The target is a UPF0033 domain-containing protein.

Target sequence: MKTVELDATGLKCPLPVLKARKALKGLAPGDRLDIRATDPGSPADIRAFCETFGHSLEASEPESGVFLFQILKG

Starting nanobody, numbered sequentially along the chain: EVQLVESGGGLVQPGGSLRLSCAASGYVSSIPFDGWYRQAPGKGREFVAAIIFERLISYADSVKGRFTISRDNSKNTVYLQMNSLRAEDTAVYYCAAIDEDDLDYMYWGQGTQVTVSS

Computed backbone of the complex, before any changes:
């Protein structure tokens, strides 16, 4: 299992979810992607993406305005 | 190199319908994002609708239930069906796309004018 980190802070929709998908393409099932984002639309975009493509998601907001998405590749 | 050409704009009465088309050429690989944006005089460009990964569809709140985005892959064309048009929908409409080979660059068309006026 490996974990890749991706900084998408400052990027606006649709960039965080596009970059997340690209990073996940390089991973194997069971690997993890931790992505940070600041666009308010990212939680909905990332959640819909994970549900549609079969990944597990844990979302949090460790700082005000900064979202953390911990994605387990399915 | 990706080129986008919009068509289908025009003058229409409130409550009317138009269908915009965005023909694309020069794609090198898959296109993970197809979108429509619009810009009214004196305002910034705003999001209208998008198809992401050919499956996830999103709309701005102001157009939900009235506009429908779709794609015909055989013609490499994206459509925006606009129903129940209102004066506040008046704008230049731009199609946009992101090529998977460069996610940091958005391609834009030249725009098509939609005017809703009685």
């Amino acid at each position: 299992m490996k974990t890749v980190e991706l900084d998408a802070t400052g990027l606006k929709c649709p960039l965080p979810v596009l970059k997340a998908r690209k990073a996940l393409k390089g991973l194997a099932p069971g690997d993890r992607l931790d992505i940070r984002a600041t666009d308010p639309g990212s939680p909905a975009d990332i959640r819909a993406f994970c549900e549609t493509f079969g990944h597990s998601l844990e979302a949090s907001e460790p700082e005000s305005g900064v979202f953390l998405f911990q994605i387990l590749k399915g | 190199e990706v080129q986008l050409v919009e068509s289908g704009g025009g003058l229409v009465q409130p409550g009317g319908s138009l269908r915009l088309s965005c023909a694309a050429s020069g794609y090198v690989s898959s296109i993970p994002f197809d979108g429509w944006y619009r810009q009214a005089p004196g305002k910034g460009r705003e999001f209208v609708a998008a198809i992401i990964f050919e499956r996830l569809i999103s709309y701005a709140d102001s157009v939900k239930g009235r506009f429908t985005i779709s794609r015909d892959n055989s013609k490499n064309t994206v459509y925006l069906q606009m129903n129940s048009l209102r004066a506040e929908d008046t704008a230049v409409y731009y199609c946009a796309a992101i090529d998977e080979d460069d996610l940091d660059y958005m391609y834009w068309g030249q725009g098509t004018q939609v005017t809703v006026s009685s």

The structures and binding effects described here, however plausible, are computed predictions rather than measurements.

## Ile52Arg + Phe53Leu

Q: In the binder's CDR2 loop, Ile52 grazes target Pro14, Val17 and Leu18, while Phe53 rests against Val17, Leu18, Arg21, Phe49 and the target's own Phe53. Does the Ile52Arg + Phe53Leu variant bind less well than the parent sequence?

A: No, it is predicted to bind about as well, and the parent sequence stays. Arg52 meets target Pro14 and forms a salt bridge with Asp45, while Leu53 keeps the ring's partners except Val17. The substitutions could each be neutral, or their effects could cancel.

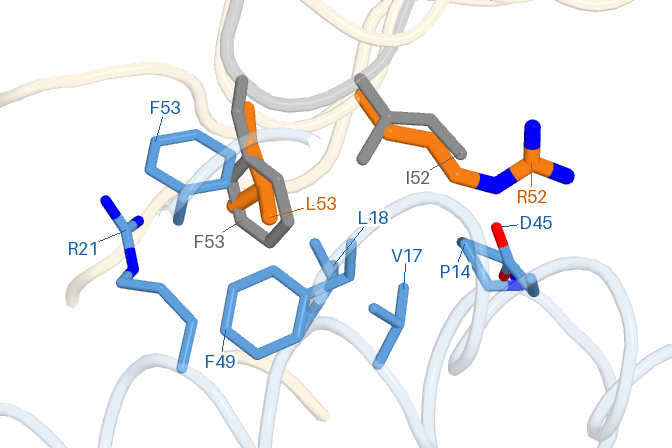
Ile52Arg + Phe53Leu near target Pro14, Leu18, Asp45 and Phe49, with old side chains gray, new ones orange and target residues blue. These views use one predicted model apiece and draw its polar contacts as dashes; the description keeps to bonds found in a majority of the models.

## Leu56Tyr + Glu100Thr

Q: Binder Leu56, in CDR2, lies against target Phe49 and Thr52, and Glu100, in CDR3, forms a salt bridge with target Lys25. Might the Leu56Tyr + Glu100Thr variant be expected to bind more poorly?

A: Yes, far poorer binding is expected, and neither substitution is kept. The variant cannot be placed reliably on the target. Tyrosine may crowd the target helix, and threonine lacks the charge for a salt bridge, but their effects cannot be separated here.

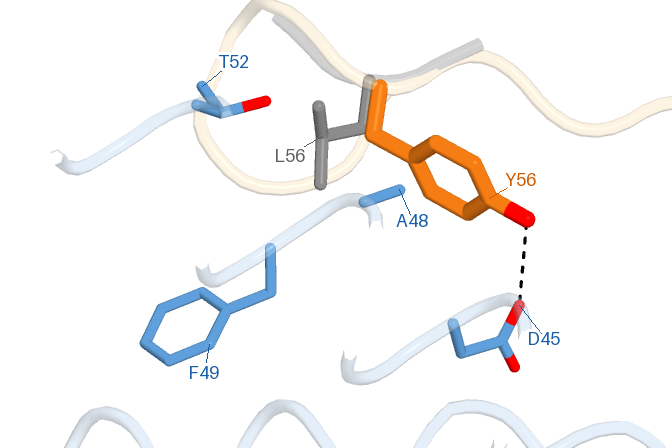
Leu56Tyr beside target Asp45, Ala48, Phe49 and Thr52.

## Asp104Phe

Q: Asp104, in the binder's CDR3, makes a salt bridge with target Lys19. What's the predicted effect of Asp104Phe on binding?

A: Negative, so aspartate stays. The new contacts are uncertain, but an uncharged ring presumably leaves the lysine without its negative partner.

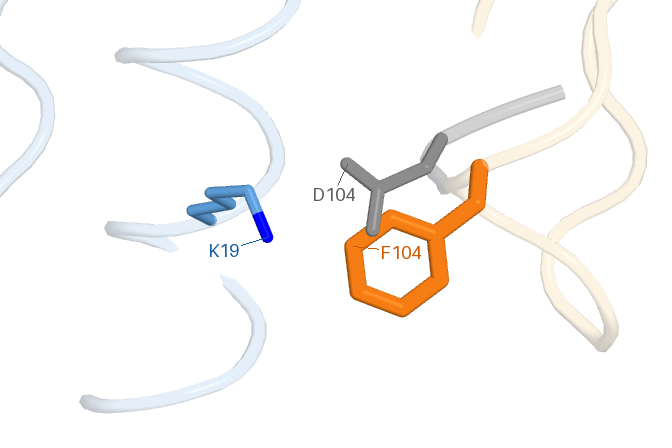
Asp104Phe beside target Lys19.

## Phe53Tyr

Q: Binder Phe53 sits against Val17, Leu18, Arg21, Phe49 and Phe53, all in target helices. Is this binder improved by Phe53Tyr?

A: It appears not; predicted binding worsens, and the parent sequence stands. No dependable arrangement of the complex emerges. Tyrosine adds only a hydroxyl, so this largely nonpolar patch may lack room for it or a partner for its hydrogen bonds.

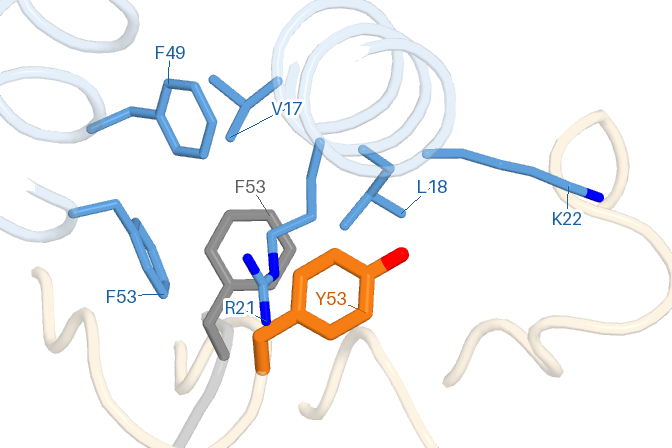
Phe53Tyr among target Val17, Leu18, Arg21, Phe49 and Phe53.

## Ile98Met

Q: Ile98, in the binder's CDR3, presses against target Pro14 and Leu18. If Ile98Met were made, would you call the result a stronger or weaker binder?

A: Weaker, by prediction, so isoleucine remains. Where the methionine would sit is unclear. Both residues are hydrophobic, which suggests that isoleucine's compact, branched shape matters here.

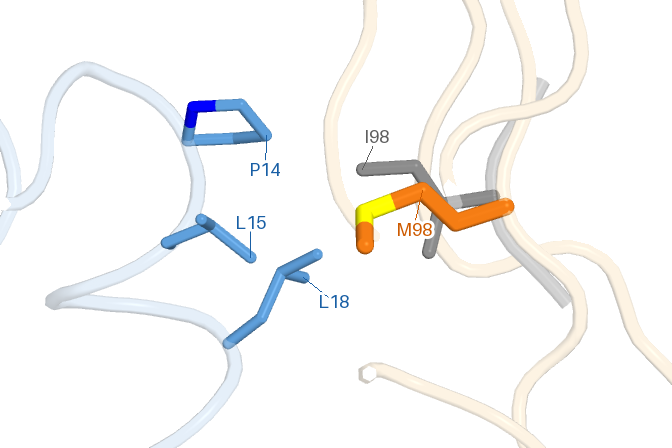
Ile98Met near target Pro14, Leu15 and Leu18.

## Phe33Leu

Q: Phe33, in the binder's CDR1, leans on Pro14 in a target loop. Does the Phe33Leu variant bind less well than the parent sequence?

A: Yes, it is predicted to bind less well and is dropped. Its geometry is unresolved, but aromatic rings often stack favorably against proline, and leucine may forfeit that interaction.

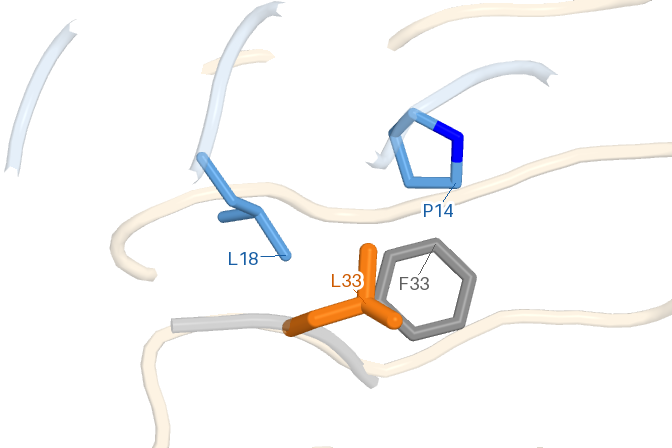
Phe33Leu beside target Pro14 and Leu18.

## Leu103Val

Q: Binder Leu103, in CDR3, lies along target Leu18, Lys19 and Lys22. Might the Leu103Val variant be expected to bind more poorly?

A: Yes, poorer binding is expected, and leucine is retained. The model offers no trustworthy contacts. Valine is a carbon shorter and may fail to reach the nonpolar surface formed by target Leu18 and the lysines' hydrocarbon stems.

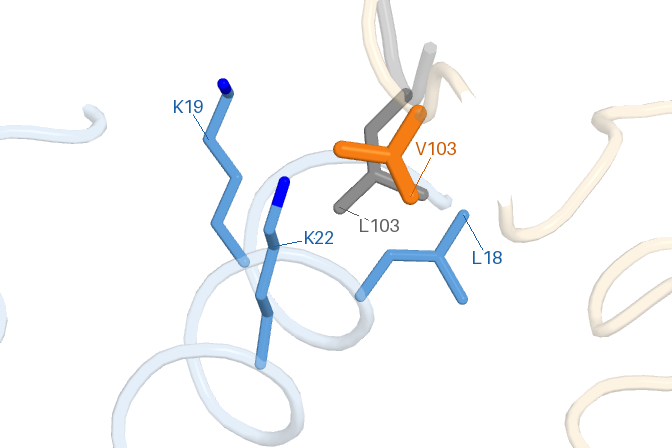
Leu103Val alongside target Leu18, Lys19 and Lys22.

## Leu56Phe

Q: Binder Leu56 contacts Phe49 and Thr52 on a target helix. What's the predicted effect of Leu56Phe on binding?

A: Negative, and the parent sequence is unchanged. With the variant's placement in doubt, we can only infer that a broad, rigid ring suits this surface less well than leucine does, even without tyrosine's hydroxyl.

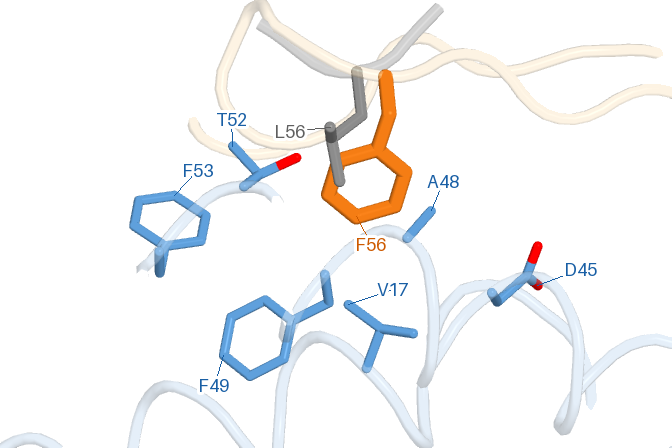
Leu56Phe near target Ala48, Phe49, Thr52 and Phe53.

## Pro32Val + Phe33Tyr

Q: In the binder's CDR1, Pro32 touches target Leu18 and Phe33 touches target Pro14. Is this binder improved by Pro32Val + Phe33Tyr?

A: It appears so; predicted binding improves, and this variant becomes the parent sequence. Val32 and Tyr33 keep the same partners, while binder Glu100 gains a salt bridge with target Arg21. Replacing proline may let the loops settle differently while a ring stays on Pro14, though neither substitution can be credited alone.

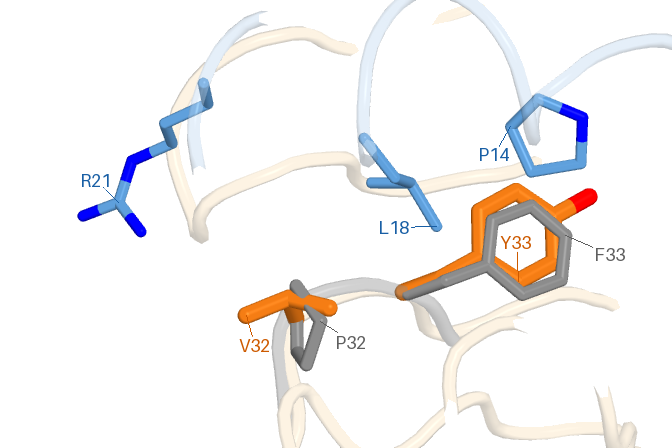
Pro32Val + Phe33Tyr with target Pro14, Leu18 and Arg21.

## Phe53Met

Q: Binder Phe53 still covers target Val17, Leu18, Arg21, Phe49 and Phe53. If Phe53Met were made, would you call the result stronger or weaker?

A: Weaker in the computed comparison, so it is set aside. Methionine reaches the very same residues, so the contacts do not explain the loss. Its flexible chain may cost more to hold in place.

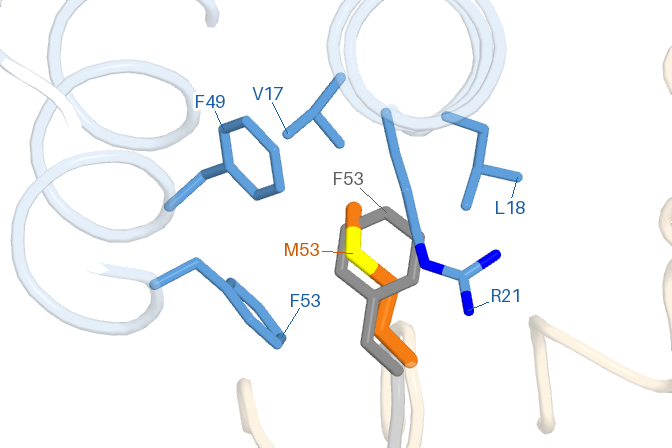
Phe53Met among target Val17, Leu18, Arg21, Phe49 and Phe53.

## Leu56Pro

Q: Binder Leu56 now rests on target Ala48, Phe49 and Thr52. Does the Leu56Pro variant bind less well than the parent sequence?

A: Yes, far less well according to the prediction, and leucine stays. Proline makes no lasting contact with the target. It probably lacks the reach, and its constrained backbone may also distort CDR2.

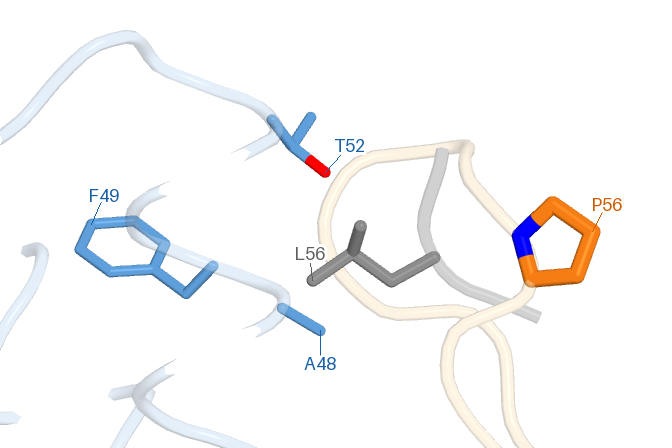
Leu56Pro with target Ala48, Phe49 and Thr52.

## Glu100Ile

Q: Binder Glu100 forms salt bridges with target Arg21 and Lys25, plus a backbone hydrogen bond with Lys22. Might the Glu100Ile variant be expected to bind more poorly?

A: Yes, much poorer binding is expected, so glutamate is kept. No reliable complex is obtained, but isoleucine cannot pair with the positive charges on this helix. Losing the same acid may also have contributed to the Leu56Tyr + Glu100Thr result.

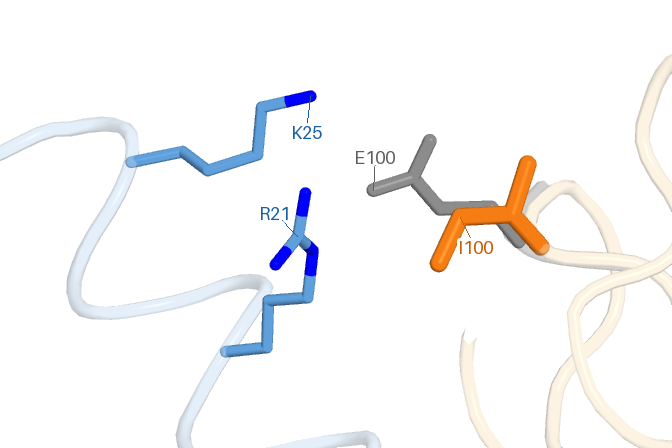
Glu100Ile near target Arg21 and Lys25.

## Ile98Trp + Asp101Tyr

Q: In the binder's CDR3, Ile98 sits against target Pro14 and Leu18, while Asp101 only brushes target Lys22. What's the predicted effect of Ile98Trp + Asp101Tyr on binding?

A: Negative, and both are discarded. Trp98 adds target Leu15 to isoleucine's partners, Tyr101 still only brushes Lys22, and binder Glu100 settles against target Lys25. However, binder Leu103 loses its contact with target Lys22, and binder Asp104 loses its salt bridge with Lys19. The added bulk may shift CDR3, costing more than it gains.

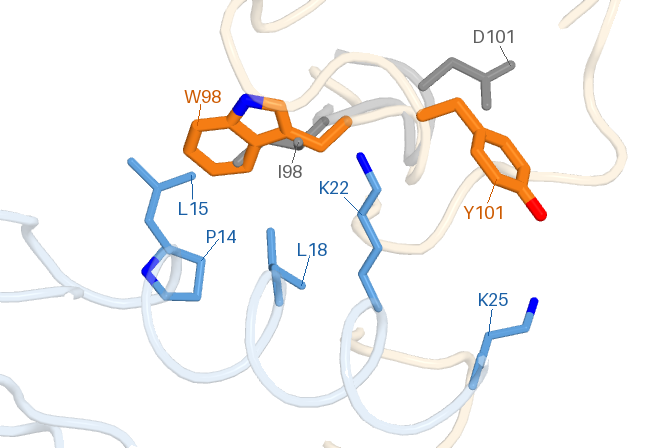
Ile98Trp + Asp101Tyr with target Pro14, Leu15, Leu18, Lys22 and Lys25.

## Phe53Trp

Q: Binder Phe53 occupies the patch formed by target Val17, Leu18, Arg21, Phe49 and Phe53. Is this binder improved by Phe53Trp?

A: It appears not; predicted binding worsens sharply, and the parent sequence holds. The variant's position on the target is uncertain. Together with the tyrosine result, this suggests little room for anything larger than phenylalanine.

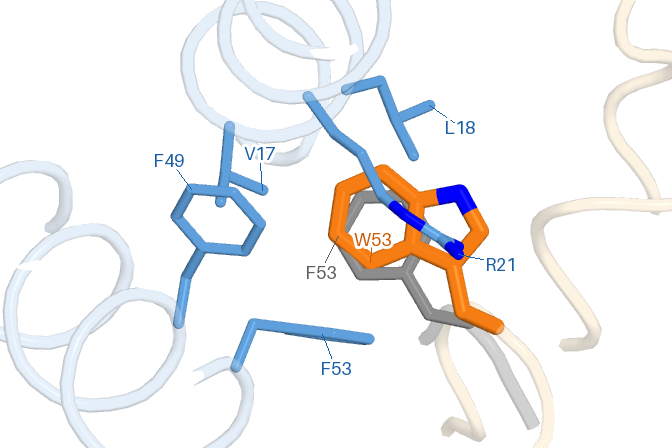
Phe53Trp among target Val17, Leu18, Arg21, Phe49 and Phe53.

## Ser58Lys

Q: Ser58, in the binder's CDR2, has no consistent contact with the target. If Ser58Lys were made, would you call the result a stronger or weaker binder?

A: Stronger, as modelled, and Lys58 joins the parent sequence. It lies against target Asp45 and forms a salt bridge with it. The long, positively charged side chain apparently reaches an acid that serine leaves unused.

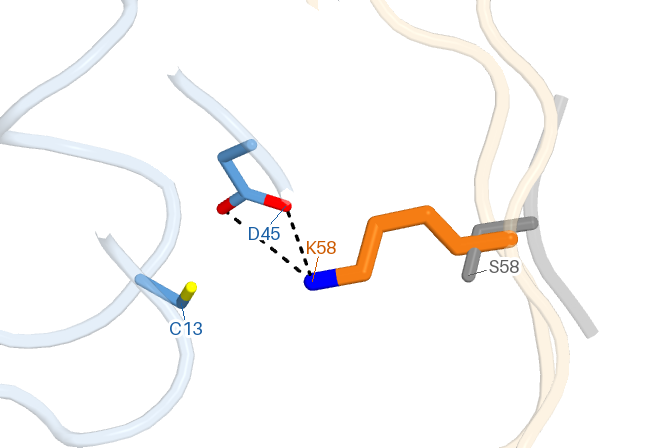
Ser58Lys near target Cys13 and Asp45.

## Phe53Leu

Q: With Lys58 in place, binder Phe53 still touches target Val17, Leu18, Arg21, Phe49 and Phe53. Does the Phe53Leu variant bind less well than the parent sequence?

A: No, it is predicted to bind better and becomes the new parent sequence. Leu53 gives up only Val17. Nearby, binder Ile52 moves from target Val17 to Pro14, binder Leu56 gains target Phe53, and binder Lys58 gains target Cys13.

Smaller than the rings and less flexible than methionine, leucine may let CDR2 seat more snugly. Its earlier neutral showing comes with Ile52Arg and a different parent sequence, either of which could account for the difference.

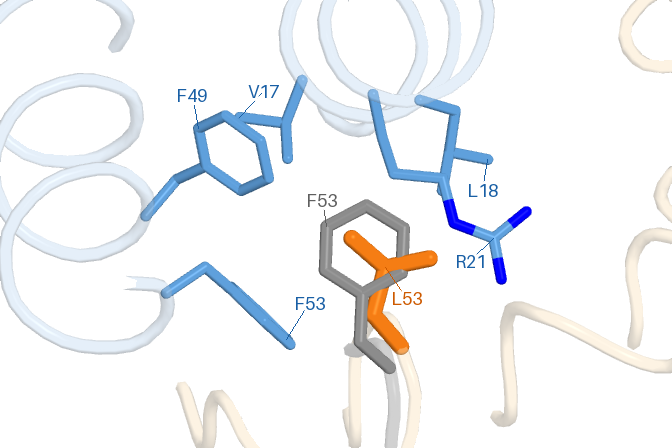
Phe53Leu among target Val17, Leu18, Arg21, Phe49 and Phe53.

## Tyr33Ala + Leu103Thr

Q: Binder Tyr33 rests on target Pro14, and binder Leu103 on target Leu18, Lys19 and Lys22. Might the Tyr33Ala + Leu103Thr variant be expected to bind more poorly?

A: Yes, far poorer binding is expected, and neither is carried forward. Ala33 merely skims target Pro14 and Leu18, and Thr103 scarcely reaches target Leu15 and Lys19. Lost nonpolar contact is the likely cause, consistent with Phe33Leu and Leu103Val, though each position's share is unknown.

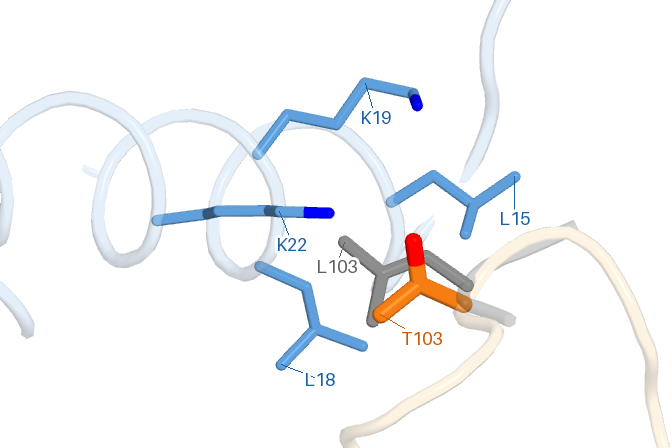
Leu103Thr with target Leu15, Leu18, Lys19 and Lys22.

## Ile52Arg + Leu103Arg

Q: Binder Ile52 now sits against target Pro14, while binder Leu103 spans target Leu18, Lys19 and Lys22. What's the predicted effect of Ile52Arg + Leu103Arg on binding?

A: Negative, and strongly so; the parent sequence stays. Arg52 forms a salt bridge with target Asp45 but leaves Pro14, Arg103 only grazes target Lys22, and binder Lys58 loses target Cys13. The target's lysines may repel Arg103, and Arg52 may compete with Lys58 for Asp45, but this variant isolates neither effect.

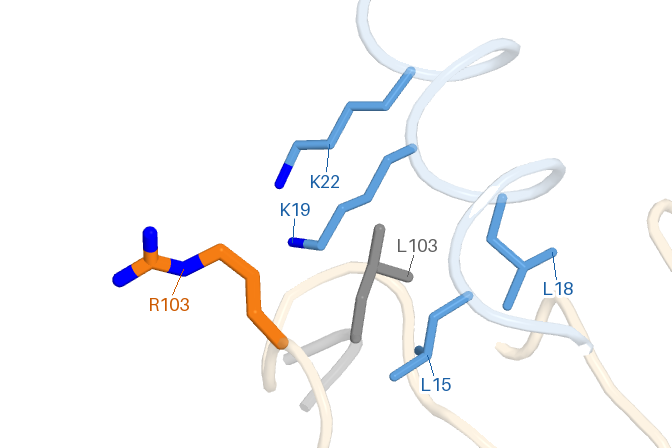
Leu103Arg with target Leu15, Leu18, Lys19 and Lys22.

## What the target wants

The best design overall carries Pro32Val + Phe33Tyr + Phe53Leu + Ser58Lys. It is predicted to bind far better than the starting nanobody, and its interface is modelled with confidence.

Final sequence: EVQLVESGGGLVQPGGSLRLSCAASGYVSSIVYDGWYRQAPGKGREFVAAIILERLIKYADSVKGRFTISRDNSKNTVYLQMNSLRAEDTAVYYCAAIDEDDLDYMYWGQGTQVTVSS

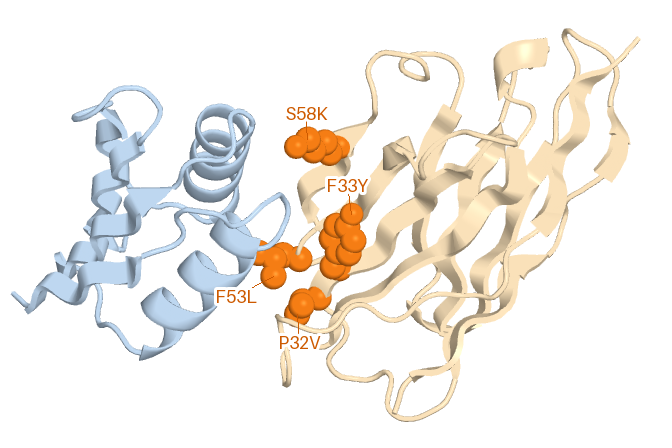
The whole final complex, with the target pale blue, the binder pale orange and the side chains that differ from the start as orange spheres.

The predictions favor closely fitted nonpolar side chains over target Pro14, Leu18, Phe49 and Phe53. On the binder, that means leucine at 53, 56 and 103, isoleucine at 98 and an aromatic ring at 33. Val32 and Tyr33 are supported only as a pair. Binder Ile52 and Arg55 also touch the target, but the first is never changed alone and the second is never changed at all.

Around these contacts, the predictions favor complementary charges: binder Glu100 facing target Arg21 and Lys25, binder Asp104 facing target Lys19, and binder Lys58 reaching target Asp45.

They disfavor replacing those binder acids with nonpolar residues, tyrosine or tryptophan at 53, an aromatic ring or proline at 56, methionine at 53 or 98, and smaller side chains at 33 or 103. Tryptophan at 98 and arginine at 103 also look unfavorable, though only from paired substitutions. An added contact seems to help predicted binding most when the existing salt bridges and nonpolar fit survive it.